# Fitting a minibinder to a HigA antitoxin

How can a small protein cover a surface that is oily in one place and charged in the next? This site on a bacterial HigA family addiction module antidote protein mixes aromatic and aliphatic side chains with glutamates, amides and an arginine-bearing N-terminal loop. Covering nonpolar groups is generally favorable, but polar groups give up water when buried and need partners in return.

Target sequence: MFRRAVHPGEILQGELAELDVTPTEFARQVDVPPNRVSQIIAGKRSVTSDTALRFGHWFGVDPQFWLNLQAQFDLAAAEESVGAAVRALPTAPNLS

Starting binder, 84 residues: MSEAERERRIRVAYRASKANYEYLADRVLSAVRRGERVESTDVSALRAAYEDLSKFAEKHRDEERVQRLLQLIKDLLELAEANA

Every swap is in the binder, and each variant is built on and compared with the best design so far. The structures and binding effects are computed estimates, and only experiments could confirm them.

## E22Y and R27Y

Binder E22 forms a salt bridge with target R3, while binder R27 has no regular partner. What happens when both become tyrosine?

Result: The modelled interaction gets much weaker, and the binder has no reliable placement. That leaves no new contacts to interpret, and neither swap can be singled out.

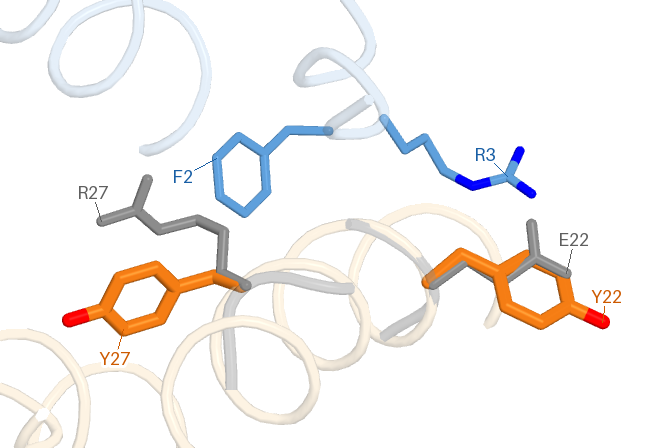
R27Y and E22Y are laid onto the earlier pose near target F2 and R3, with old side chains gray, new ones orange and target residues blue. Only one of the repeated predictions is pictured each time, with dashes for its possible hydrogen bonds; the description keeps to bonds found in a majority of the models.

## R8V and R11Y

Binder R8 rests against target L19 and hydrogen bonds to the backbone of W58 and F59. Binder R11 pairs with target E15. Can valine and tyrosine stand in?

Result: The modelled interaction weakens sharply, with no dependable pose. Removing two positive charges near the target's glutamates may be responsible.

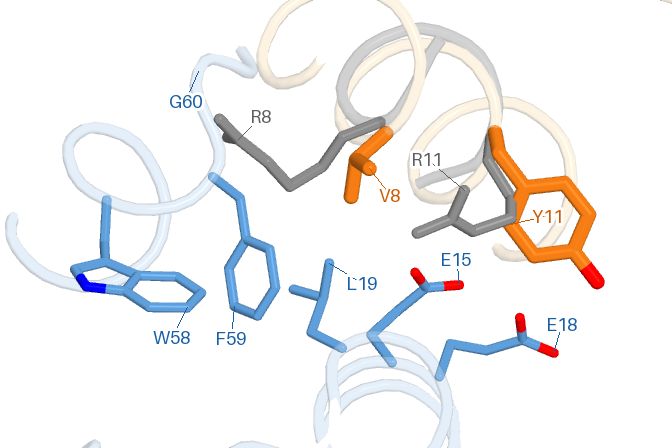
R8V and R11Y are overlaid on the earlier pose beside target E15, E18, L19, W58, F59 and G60.

## D26E

Binder D26 touches target F2 and R3 and hydrogen bonds to the R3 backbone. Does a longer acid make a difference?

Result: The modelled interaction holds about level. Glutamate keeps only the contact with R3, so the hydrogen bond appears dispensable.

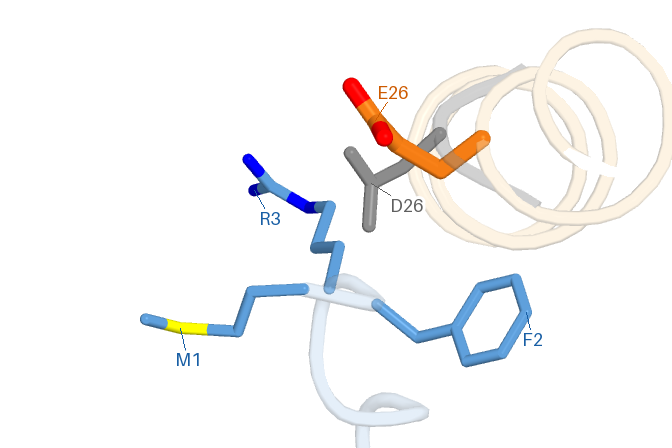
D26E is shown with target M1, F2 and R3.

## N20Q and A45L

Binder N20, on the first helix, only grazes target L69 and Q72. Binder A45, on the second, just reaches Q72. What do longer side chains do here?

Result: The modelled interaction gets much stronger, and this becomes the best design so far. Q20 lies against target N68, L69 and Q72, and L45 against Q72 and L75. Elsewhere, binder R11, L24 and D52 gain contacts with target E18, Q72 and F65, respectively. The pair probably fills spare room along the target helix, though the credit cannot be divided.

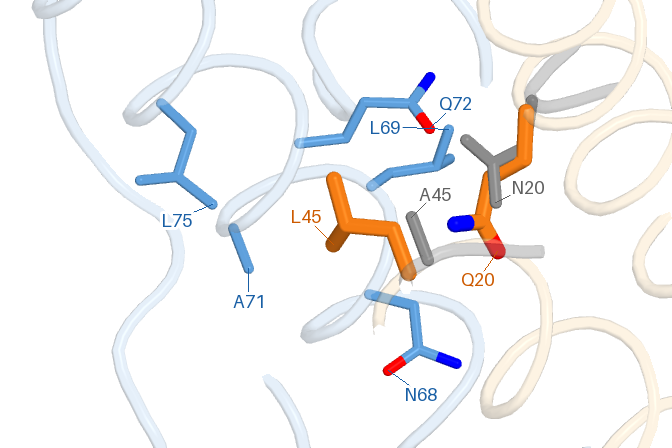
N20Q and A45L appear with target N68, L69, A71, Q72 and L75.

## D52A

Binder D52 touches target Q64 and F65 and hydrogen bonds to N68. What follows when it shrinks to alanine?

Result: The modelled interaction strengthens, and the swap is carried forward. A52 touches only F65, but binder Q20 now hydrogen bonds to target Q72, binder L45 reaches A71, and the backbone of binder A48 bonds to N68. A carboxylate beside an aromatic ring may have cost more in lost water than its hydrogen bond repaid.

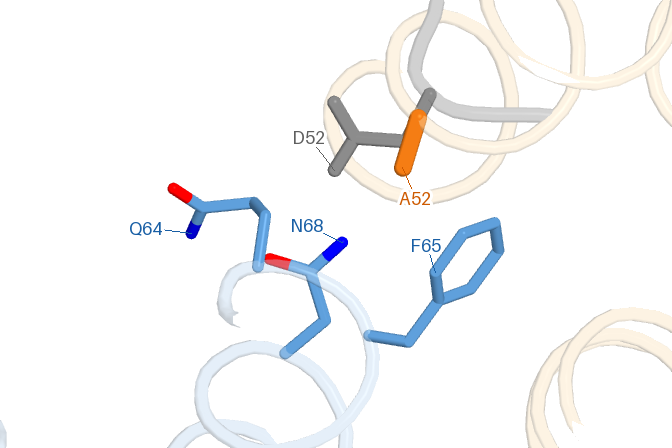
D52A is shown beside target Q64, F65 and N68.

## L53E

Binder L53 also leans on target F65. How does glutamate fare in its place?

Result: The modelled interaction gets weaker. E53 makes only glancing contact with F65, and binder Q20 loses target L69. The ring seems to prefer nonpolar neighbors.

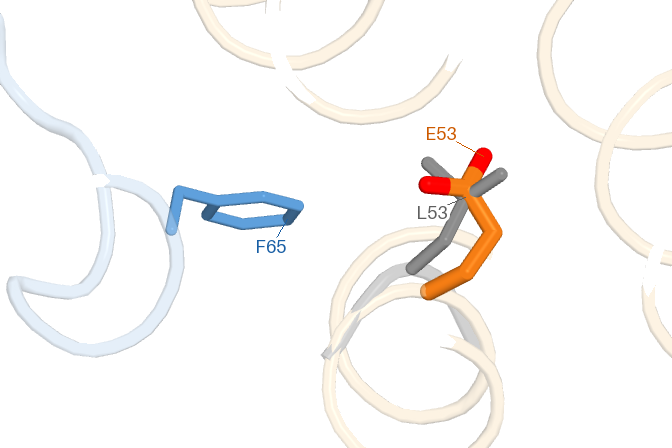
L53E is shown with target F65.

## E7R

Binder E7 has no lasting contact with the target. Does reversing its charge matter?

Result: Little changes in the modelled interaction. Arginine finds no partner either, which likely explains the indifference.

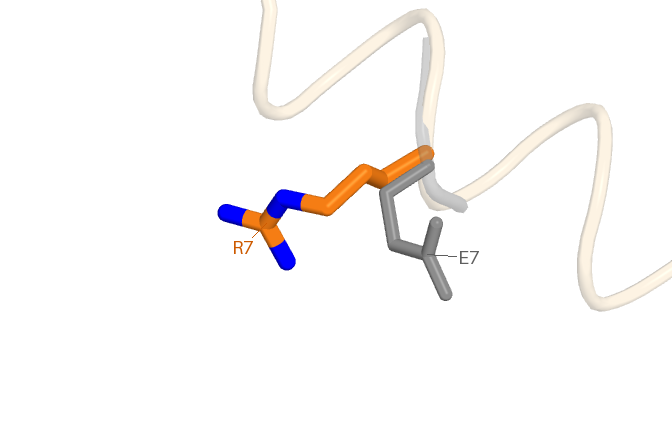
E7R is shown with no target residue near enough to draw.

## A48T

Binder A48 hydrogen bonds to target N68 through its backbone. What does threonine do here?

Result: The modelled interaction stays about the same. The bond survives, as might be expected when it does not involve the side chain.

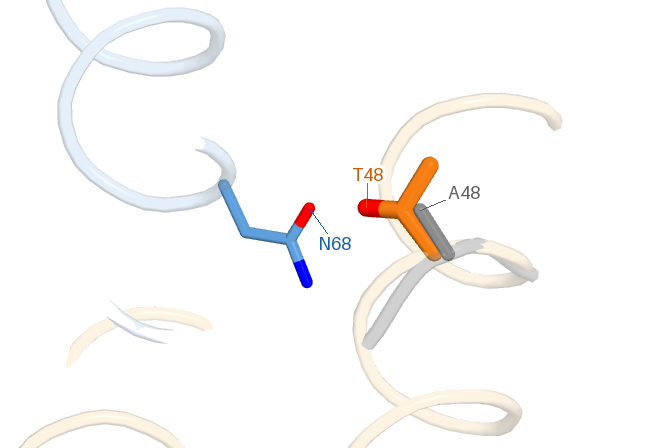
A48T appears beside target N68.

## Q20R and L45F

Binder Q20 contacts target N68, L69 and Q72, hydrogen bonding to the last. Binder L45 covers target A71, Q72 and L75. How do arginine and phenylalanine compare?

Result: This pair weakens the modelled interaction. Both keep the same partners, and binder T41 gains target L75. However, binder V12 loses target W66, binder A16 loses F65, and binder A48 loses its bond to N68. The added bulk may nudge the helices out of position.

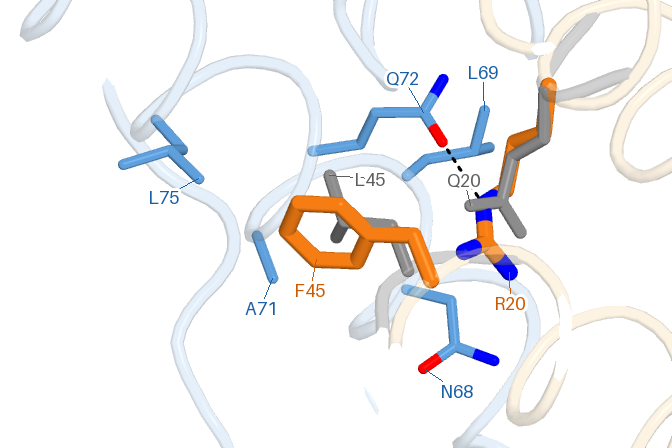
Q20R and L45F are shown with target N68, L69, A71, Q72 and L75.

## A13L and R15P

Binder A13 touches target F65, and binder R15 forms a salt bridge with target E15. What comes of leucine and proline at these positions?

Result: The modelled interaction becomes far weaker, and the docking is uncertain. Proline removes the charge and tends to disrupt helices, making it a plausible cause, but leucine could also crowd the interface.

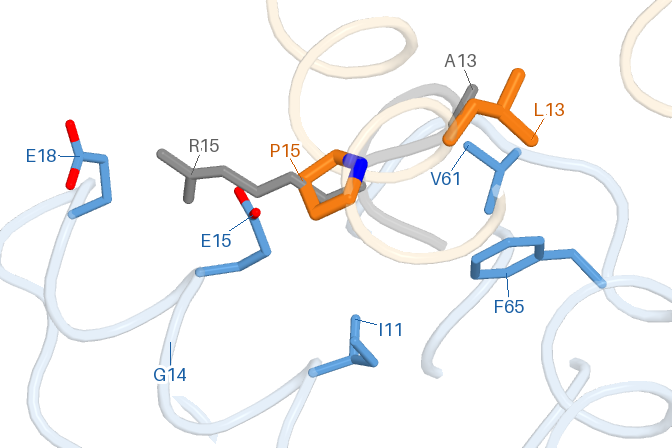
R15P and A13L appear with target I11, G14, E15, E18, V61 and F65.

## R9E and Q20R

Binder R9 lies against target G60, and binder Q20 against target N68, L69 and Q72. What if the first becomes acidic and the second basic?

Result: A large drop in the modelled interaction follows, with no trustworthy pose. Both variants containing Q20R fare poorly, but neither isolates it, and the charge reversal at position 9 may contribute.

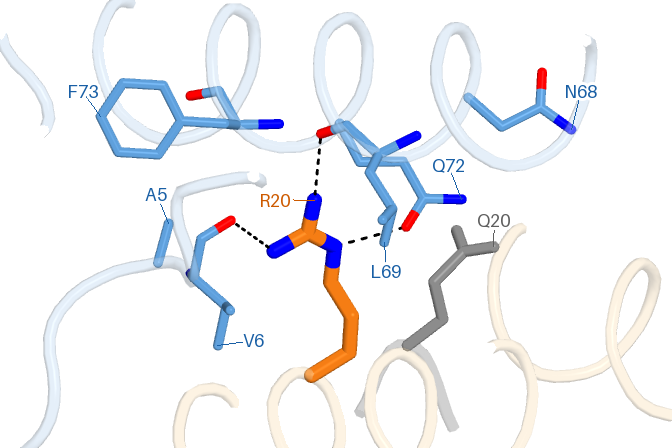
Q20R is shown among target A5, V6, N68, L69, Q72 and F73.

## A16L and Q20E

Binder A16 sits against target F65 and L69, near the contacts of binder Q20 with target N68, L69 and Q72. How do leucine and glutamate behave here?

Result: The modelled interaction is essentially unchanged. L16 touches target I11, F65 and W66, while E20 keeps N68 and Q72, with a backbone hydrogen bond to the latter. Both lose L69, which binder A19 picks up. Binder V12 and L24 lose target W66 and Q72, so gains and losses may cancel.

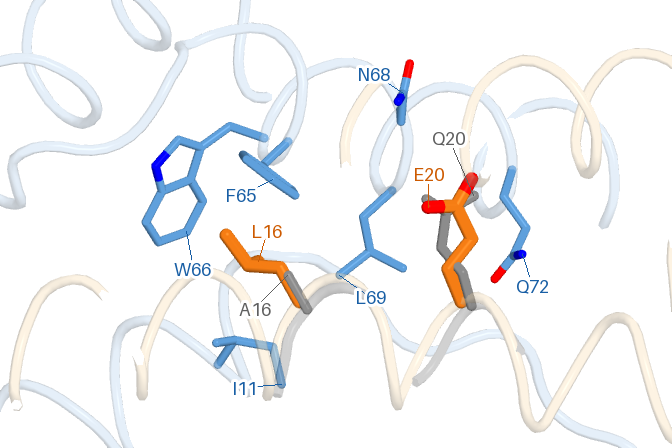
Q20E and A16L appear with target I11, F65, W66, N68, L69 and Q72.

## R34M

Binder R34 makes no consistent target contact. Does methionine change anything?

Result: The modelled interaction hardly moves. Methionine also stays unengaged, suggesting that this position lies outside the interface.

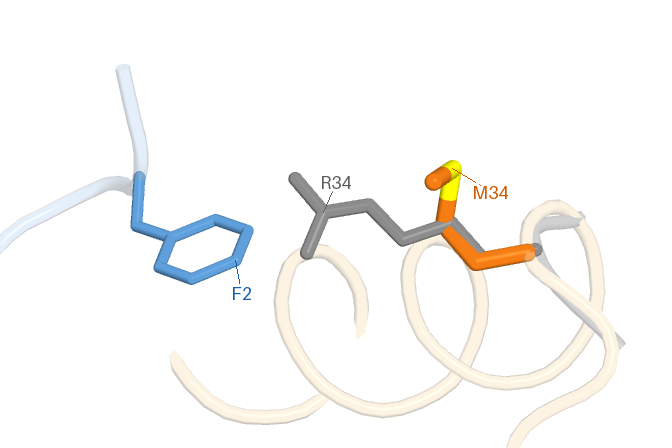
R34M is shown with target F2.

## Q20N and A52V

Binder Q20 spans target N68, L69 and Q72, and binder A52 touches target F65. What happens when the first shortens and the second grows?

Result: The modelled interaction comes out about even. N20 retains only Q72, hydrogen bond included, while V52 touches target D62, Q64 and F65. Valine may offset the shorter amide, or glutamine may have mattered less than leucine in the earlier N20Q and A45L pair.

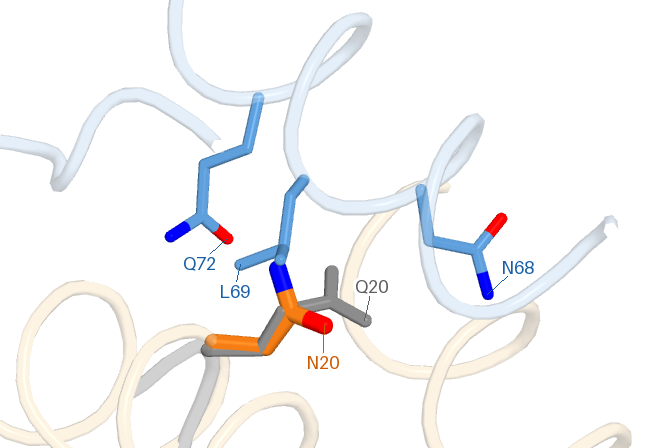
Q20N is shown beside target N68, L69 and Q72.

## F56L

Binder F56 rests on target F65. Does this contact need a ring?

Result: The modelled interaction remains similar. Leucine only brushes F65, binder A16 loses that residue, and binder A52 gains target Q64. The aromatic pairing seems optional.

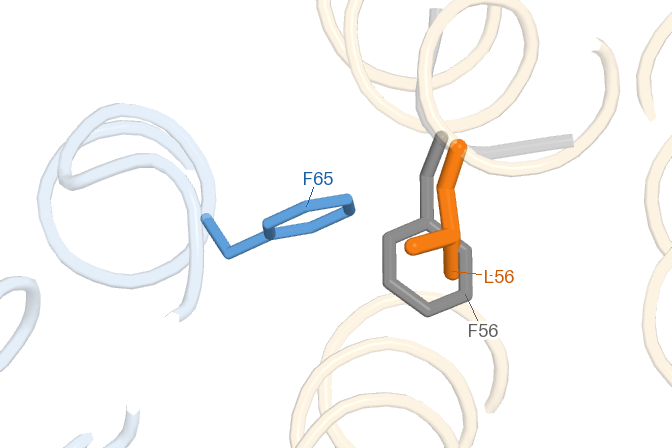
F56L appears with target F65.

## E22R

Binder E22 still forms its salt bridge with target R3. What does a positive charge do instead?

Result: There is no clear shift in the modelled interaction. R22 scarcely meets R3, and binder A52 gains target Q64. The salt bridge appears to add little, so its loss alone probably does not explain the E22Y and R27Y outcome.

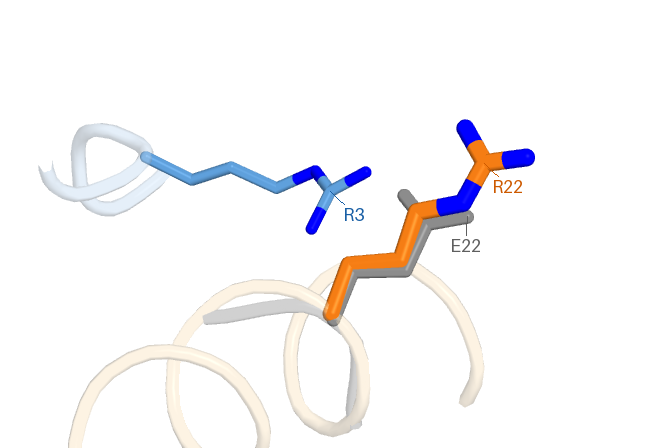
E22R is shown with target R3.

## Y23L and A52G

Binder Y23 stretches across target R3, R4, A5, Q72 and A76, while binder A52 meets target F65. What is the effect of trimming both?

Result: The modelled interaction gets weaker. L23 no longer reaches A76 and G52 hardly contacts F65, although binder Q20 gains a backbone hydrogen bond to target Q72. Reduced coverage or glycine's tendency to loosen a helix could be responsible.

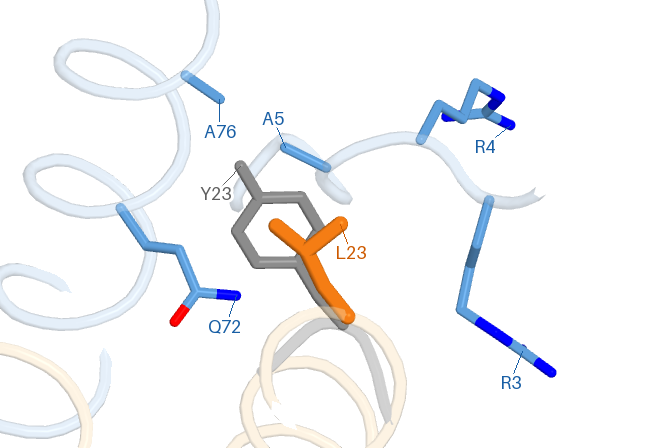
Y23L appears with target R3, R4, A5, Q72 and A76.

## What this target wants

The best design overall carries N20Q, A45L and D52A. Its modelled interaction is much stronger than the starting binder's, and its interface is confidently predicted.

Final binder: MSEAERERRIRVAYRASKAQYEYLADRVLSAVRRGERVESTDVSLLRAAYEALSKFAEKHRDEERVQRLLQLIKDLLELAEANA

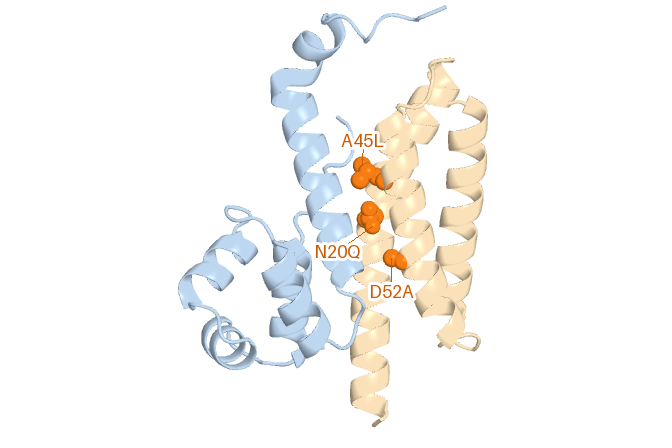
The final complex shows the target in pale blue and the binder in pale orange, with side chains that differ from the start as orange spheres.

The predictions favor nonpolar company for target F65, supplied by binder A13, A16, A52, L53 and F56. Alanine suits position 52 and leucine suits 53, while an acid at either is disfavored. Position 56 accepts phenylalanine or leucine.

Along the target helix from N68 to L75, they favor leucine at binder position 45 together with glutamine at 20. Asparagine and glutamate at 20 are tolerated alongside other swaps, whereas the variants with arginine there, one also carrying F45, have weaker predicted binding.

On the binder's first helix, the cautious choice is to keep nonpolar V12 against target F59, V61 and W66, and broad Y23 between the target's loop and helix. The same goes for the arginines at 8, 9, 11 and 15, near target E15, L19 and G60, and for avoiding helix-disrupting proline or glycine, though the evidence on those arginines, Y23 and helix breakers comes only from paired swaps. Binder positions 7, 22, 26, 34 and 48 each accept a swap with little predicted effect.